# Nanobody design against a cupin domain-containing protein

The target is a cupin domain-containing protein from Actinomycetes.

Target sequence: MEATYPSAPGDTLVFENDRVRVWSMTLEPGGMFDFHQHHYDHVILWPDSGQAVGQDLGDPNWGISLAVELGFVLFQTVGTAEPLNPHRIRNVGDKAVTHYIIELISERSPSGTHLPRETNGRETFLDENSGG

Starting nanobody, numbered sequentially along the chain: QVQLVETGGGLVQPGGSLRLSCAASGFTFSEYGMGWARQVPGKGLEWVSYIYDSRGTAYQDSVKGRFTISRDNAKSTVYLQMNSLKPEDTAVYYCATGTPSDNNPRHFASWGQGTQVTVSS

Backbone model:
């Protein structure tokens, strides 16, 4: 079996820097995002509610039914030794849904000064030099 | 020192209902996804349902629409409401914790002792 699968976990790249890559995926009712394979630890965020089914490669069935409420968030570890099994997702709800996949593509130590833990709600924003 | 204790199993006729409870201790309950798996006679262990530590639930296709997973973080308890029970639902049901590093609803870290559910005429 020599097949390869796309590593892009969404249909639109929304933001990228040297630490994260953010994708969106929009699915109409009945729409599907086909088999893809995650290579990075990632956060999944559903800003709105949704219903989906998932299928892992090699499973004859859409074996996982997912129902999420507004603000659903999860973290998924891929591991350095092996990518996740390719999988696909289908919107089985009655409305179009968009969710986001935030890939963690590198880790960096903080290099700046910590911001205050508390801010005063009566003030405008501190300028850069007021904190450092 | 994670402890998971299931209750609520029993004998029920086809079409009946049961509600399983799982009391958890020894960890910060609200930070973990929780789930149910079942040991079906002759078929091995299979995943049933999962409730994330956030606002989501997942179900195996064969129980979708009949089973409902819920949780009460104040009581450190997860529930499985099982309606429209069928003979093929007969199994030992286990409560289990997810892992913080793997949100695959088929991967569980710690397990309870199990509770028997028997669906028979």
């Amino acid at each position: 079996m020599e097949a390869t699968y796309p590593s892009a976990p969404g249909d639109t790249l929304v933001f990228e820097n040297d630490r994260v890559r953010v994708w969106s995926m929009t699915l109409e009712p009945g729409g599907m995002f086909d088999f893809h394979q995650h290579h990075y630890d990632h956060v999944i965020l559903w800003p709105d509610s949704g219903q989906a089914v998932g299928q892992d490669l090699g499973d004859p069935n859409w074996g996982i039914s997912l129902a999420v409420e507004l603000g659903f968030v999860l973290f998924q570890t891929v591991g350095t030794a092996e990518p996740l099994n390719p999988h696909r997702i289908r919107n089985v709800g009655d409305k179009a849904v968009t969710h986001y996949i935030i890939e963690l593509i590198s880790e960096r130590s903080p290099s700046g000064t910590h911001l205050p833990r508390e801010t005063n709600g009566r003030e405008t924003f501190l300028d850069e030099n007021s904190g450092g | 020192q994670v402890q998971l204790v299931e209750t609520g199993g029993g004998l029920v006729q086809p079409g009946g209902s049961l509600r399983l409870s799982c009391a958890a201790s020894g960890f910060t309950f609200s930070e973990y996804g929780m789930g149910w798996a079942r040991q079906v006679p002759g078929k091995g262990l299979e995943w049933v349902s999962y409730i994330y530590d956030s606002r989501g639930t997942a179900y195996q296709d064969s129980v979708k629409g009949r089973f409902t997973i819920s949780r009460d973080n104040a009581k450190s308890t997860v529930y499985l409401q099982m309606n429209s029970l069928k003979p093929e639902d007969t199994a030992v049901y286990y409560c289990a914790t997810g892992t913080p590093s793997d949100n695959n609803p088929r991967h569980f870290a710690s397990w309870g002792q199990g509770t028997q559910v028997t669906v028979s005429s």

All structures and binding effects described here are computational predictions, and none has been measured.

## CDR2 and target residues 66–74

The first design makes the replacement T57M in CDR2 and performs about the same in silico as the starting nanobody, which remains the template. Binder T57 forms a backbone-to-backbone hydrogen bond with target A67, and methionine keeps it. This bond uses only main-chain atoms, which may explain why the side chain makes so little difference.

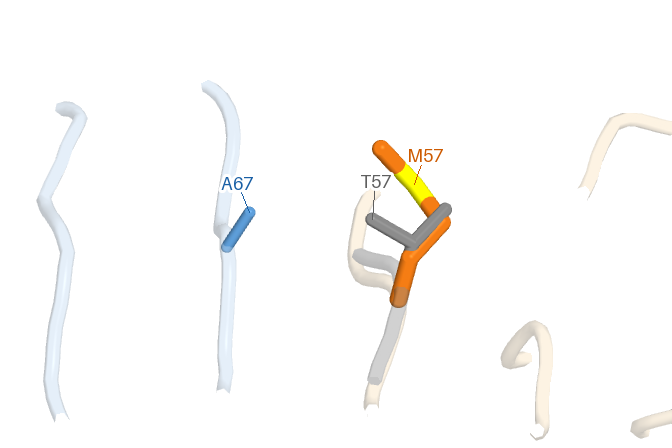
T57M near target A67, with the old side chain in gray, the new one in orange and target residues in blue. Here and below, any dashes link polar atoms that lie close in one sampled model; the text counts only contacts that most of the models share.

The replacement S54K is computed to be favorable, and this design becomes the template. The serine hydrogen-bonds to the backbone of target V73, whereas the lysine only grazes target F72. Next door, however, binder R55 gains packing against target G71 and F72. The benefit may therefore come from a better fit of the neighboring arginine.

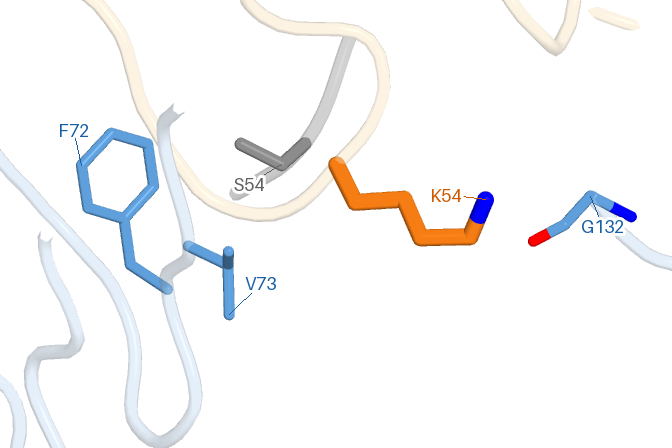
S54K with target F72, V73 and G132.

Combining Y52K and R55K gives a design that underperforms in silico by a wide margin, so the template stays. In the template, binder Y52 rests on target L66 and F72. Binder R55 packs against target E69, G71 and F72 and hydrogen-bonds to the backbones of E69 and L70. The double variant cannot be placed reliably on the target. Lysine lacks both the ring of tyrosine and the flat guanidinium group of arginine, so either loss could matter.

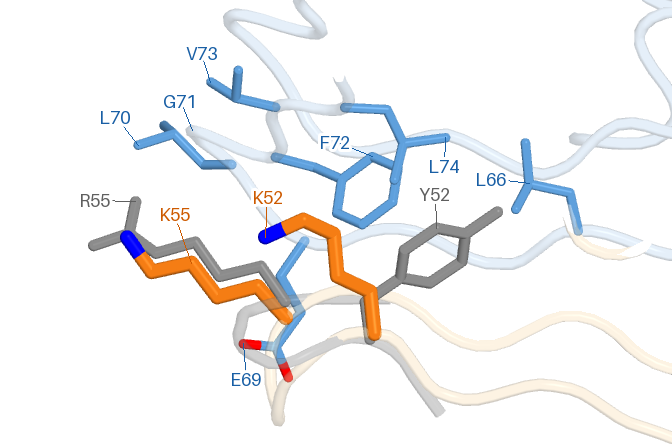
Y52K and R55K with target L66, E69, L70, G71, F72, V73 and L74.

R55G with Y59N is computed to be strongly unfavorable, and neither is kept. No dependable binding arrangement emerges. Glycine removes the side chain that lies along target residues 69–72 and makes the loop more flexible. Binder Y59 bonds to target S65 through its backbone, which asparagine could also do in principle, although it is less suited to an extended strand. The two effects cannot be separated.

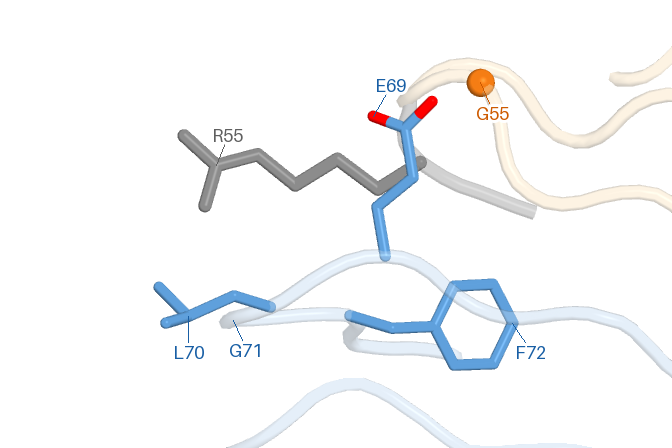
R55G with target E69, L70, G71 and F72.

The next design carries Y52I and K54D. It greatly underperforms the template in silico and is set aside. Isoleucine at 52 packs against target F72 and L74 but loses the tyrosine's contact with L66. Aspartate at 54 brushes target E69 instead of F72, bringing like charges near each other. Poorer hydrophobic coverage and charge repulsion are both plausible causes.

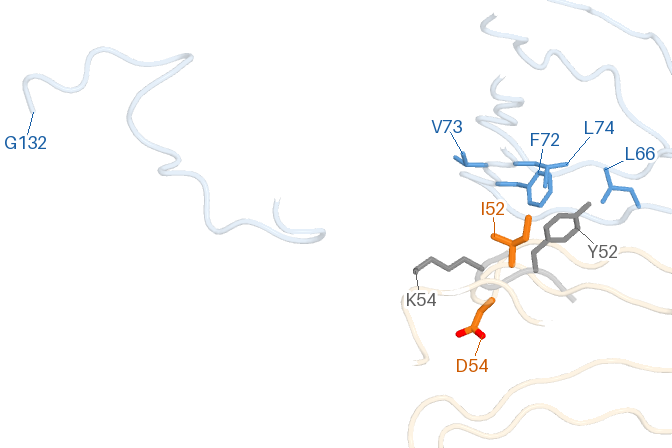
Y52I and K54D with target L66, F72, V73, L74 and G132.

## CDR3 and CDR2 on the target surface

Pairing T57M with the CDR3 replacement D102S is computed to be unfavorable, and the template is unchanged. M57 preserves the backbone bond to target A67. Binder D102 packs against target Q76 and hydrogen-bonds to T77, but the shorter serine only skims F75, Q76 and T77, and the nanobody shifts on the target. Since T57M alone is neutral in the starting nanobody, the lost aspartate contacts are the likelier cause.

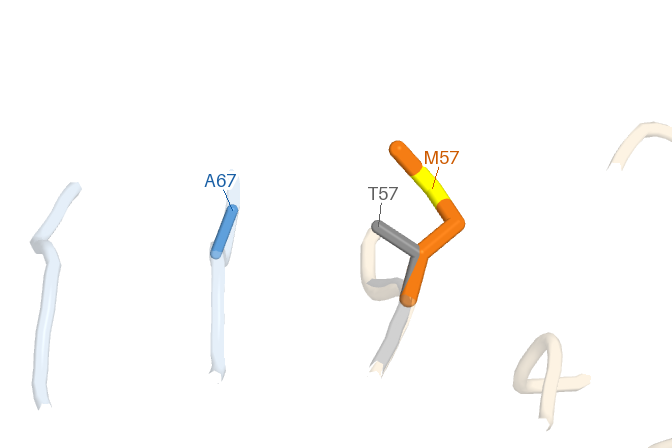
T57M near target A67, with the old binder laid onto the new pose.

With G56K and Y59Q, the design underperforms severely in silico and is dropped. Binder G56 lies in light contact with target A67, V68 and F72, and Y59 supplies the backbone bond to target S65. The variant has no trustworthy pose. A lysine may not fit where glycine approaches the target so closely, but the glutamine could also contribute.

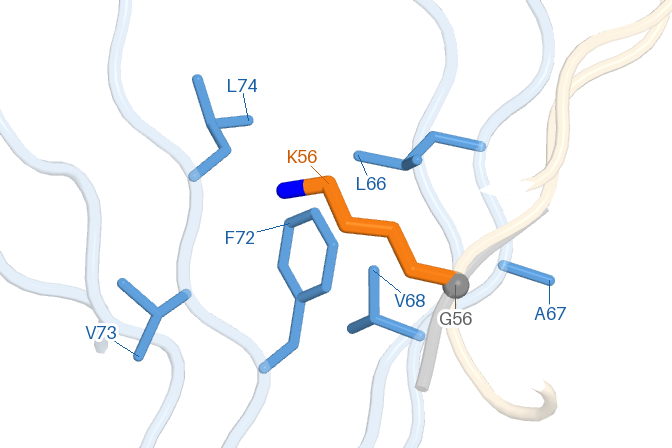
G56K with target L66, A67, V68, F72, V73 and L74, the variant laid onto the earlier design's pose.

D53P in CDR2 together with P100I in CDR3 outperforms the template in silico, and both are carried forward. Neither position makes a steady contact with the target before or after, so contacts do not explain the gain. Proline restricts the backbone, and adding one to CDR2 while removing one from CDR3 might alter how the loops are presented. Neither replacement can be credited alone.

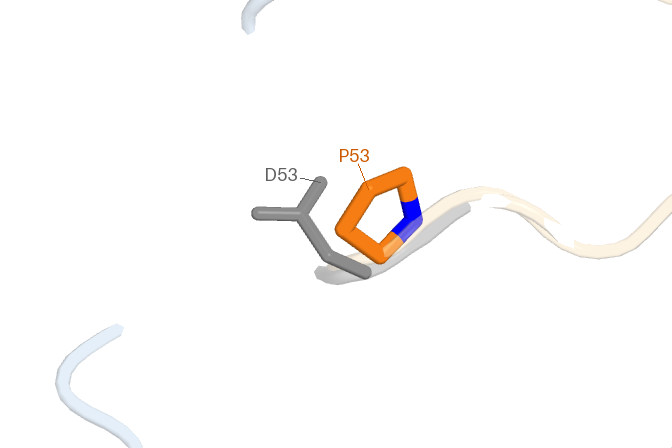
D53P, with no target residue close enough to be drawn.

On this new template, R106W is computed to be unfavorable, so the arginine stays. Binder R106 forms a salt bridge with target D56 and packs against target I64. Tryptophan keeps the packing but cannot form the salt bridge, and a new hydrogen bond from binder N104 to target Q76 apparently does not compensate. This suggests that the positive charge is worth more here than a large hydrophobic surface.

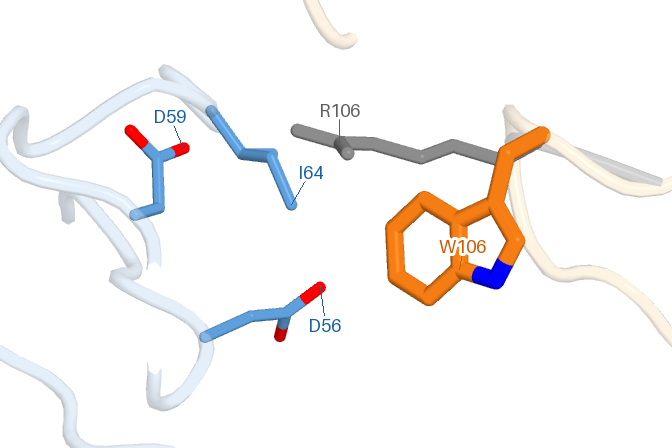
R106W with target D56, D59 and I64.

A design with R55Y and D102S falls far short of the template in silico and is not retained. At stake are the contacts of binder R55 across target residues 69–72 and the hydrogen bond from binder D102 to target T77. The prediction settles on no reliable pose. D102S already appears in an unfavorable design, and tyrosine cannot reproduce arginine's reach and hydrogen bonding, so both may contribute.

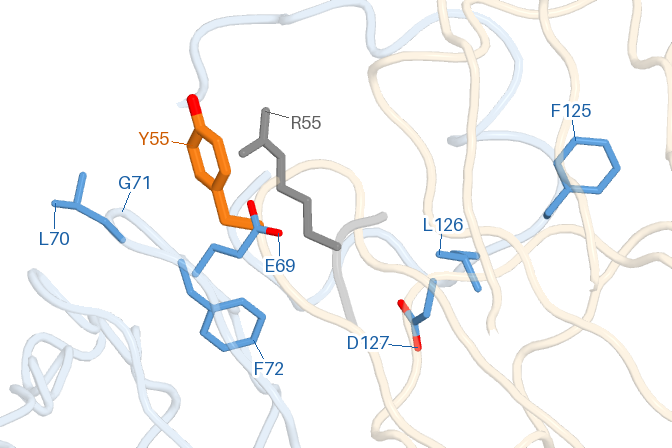
R55Y with target E69, L70, G71, F72, F125, L126 and D127.

## CDR3 beside target L74 and F75

T57M combined with N103D outperforms the template in silico and takes its place. M57 again keeps the backbone bond to target A67. Binder N103 packs against target L74 and hydrogen-bonds to the backbone of F75. Aspartate, which has nearly the same shape, retains these contacts and adds packing against F75. Nearby, binder D102 gains a bond to the backbone of target T77, and binder P105 packs against target I64. The new contacts suggest a better-seated CDR3, although N103D is not tested alone.

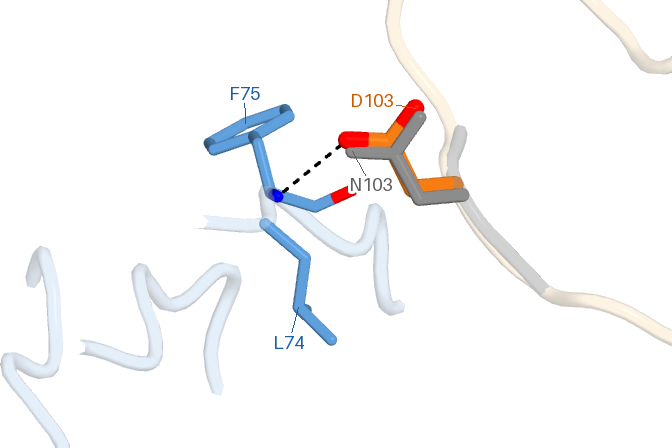
N103D with target L74 and F75.

Introducing M57V and D103V is computed to be highly unfavorable, so the template keeps M57 and D103. V57 still bonds to the backbone of target A67. V103, however, loses the packing and hydrogen bonds at target L74 and F75 and touches I64 instead. Binder A58 and P105 lose their packing against I64, and D102 loses its bond to the T77 backbone. A branched, nonpolar residue at 103 may unseat CDR3, though a contribution from V57 cannot be excluded.

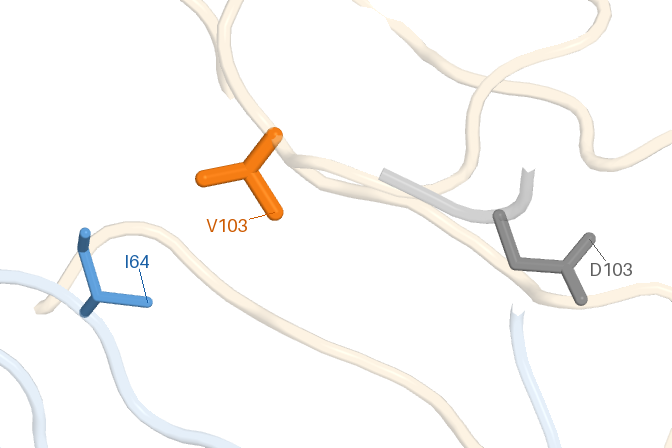
D103V near target I64, with the old binder laid onto the new pose.

## CDR2 along target residues 64–68

The aromatic pair G56F and Y59W underperforms heavily in silico and is not adopted. The light contacts of binder G56 with target A67, V68 and F72, and the backbone bond from Y59 to target S65, give way to an uncertain pose. Both replacements add bulk where the two backbones run close together, so crowding is a reasonable but unproven explanation.

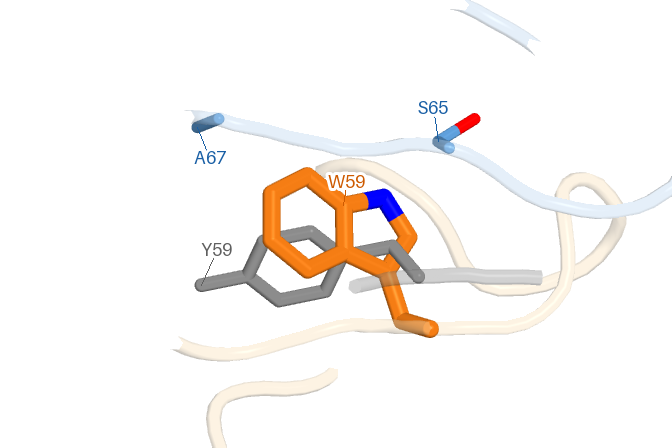
Y59W with target S65 and A67.

A58H by itself is computed to be very unfavorable, leaving the template as it is. Binder A58 packs against target I64 and sits between M57 and Y59, both of which bond to the target backbone. With histidine, the nanobody finds no convincing placement. The ring probably needs more room than the alanine methyl group has, and may keep the strands from pairing.

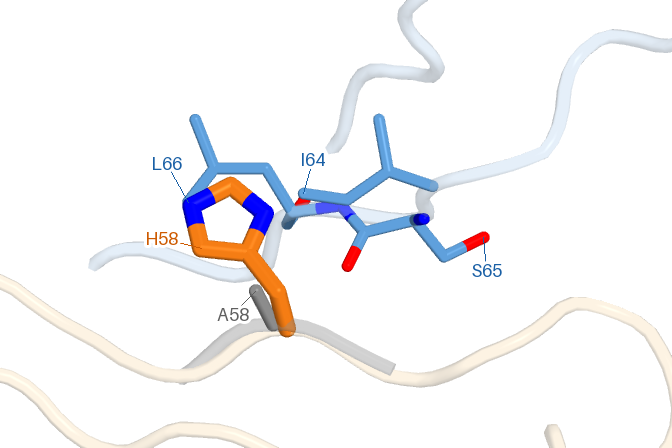
A58H with target I64, S65 and L66, the variant laid onto the earlier design's pose.

S30K in CDR1, combined with G56R, markedly underperforms in silico, and both are discarded. Binder S30 has no steady target contact, while G56 lies close to target A67, V68 and F72. The variant's position on the target is unresolved. Lysine, phenylalanine and arginine at 56 all accompany this result, which suggests a lack of space, although each comes with a second replacement.

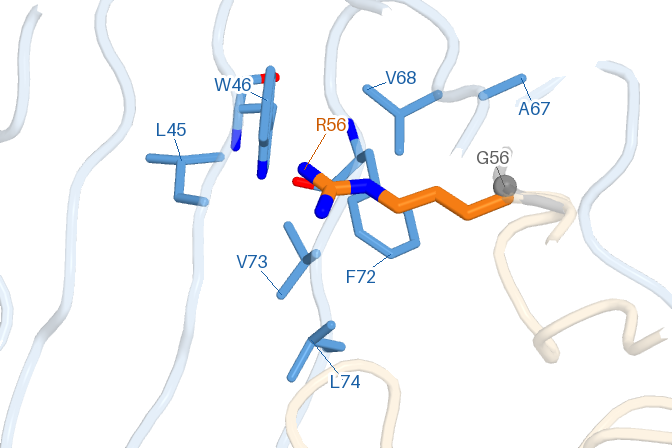
G56R with target L45, W46, A67, V68, F72, V73 and L74, the variant laid onto the earlier design's pose.

## The whole interface

The best design overall carries D53P, S54K, T57M, P100I and N103D. It far outperforms the starting nanobody in silico, and its interface is predicted with confidence.

Final sequence: QVQLVETGGGLVQPGGSLRLSCAASGFTFSEYGMGWARQVPGKGLEWVSYIYPKRGMAYQDSVKGRFTISRDNAKSTVYLQMNSLKPEDTAVYYCATGTISDDNPRHFASWGQGTQVTVSS

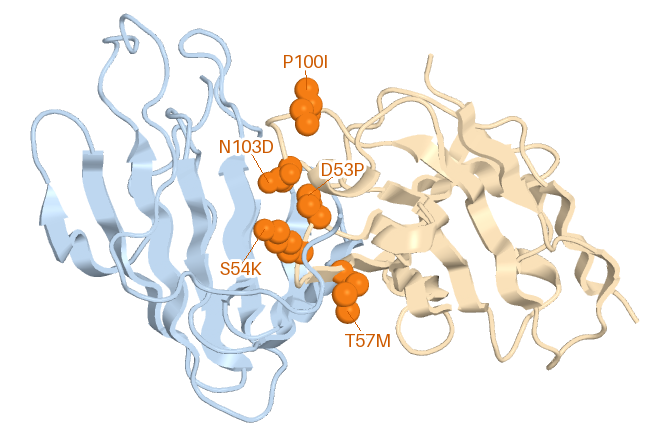
The final complex, with the target in pale blue, the binder in pale orange and side chains that differ from the start as orange spheres.

The predictions favor a binder that pairs its backbone with the target's. Binder R55, M57, Y59 and D61 bond in this way to target E69, A67, S65 and G63, respectively. Threonine and methionine both serve at 57, while glycine at 56 and alanine at 58 appear to suit the close approach. Binder W47, A58 and P105 cover target I64, and the aromatic Y52 covers target L66, F72 and L74. Arginine at 55 lies along target residues 69–72, and lysine is favored over serine at 54, where it packs against target D127 in the final model.

In CDR3, the predictions favor short polar side chains at 102 and 103, with aspartates bonding near target T77 and F75, and a positive charge at 106 for target D56. Proline at 53 and isoleucine at 100 are favored as a pair. The clearest things to avoid are a bulky residue at 58 and the loss of the salt bridge at 106. Paired replacements also argue against large side chains at 56, serine at 102, valine at 103, and giving up Y52, R55 or Y59.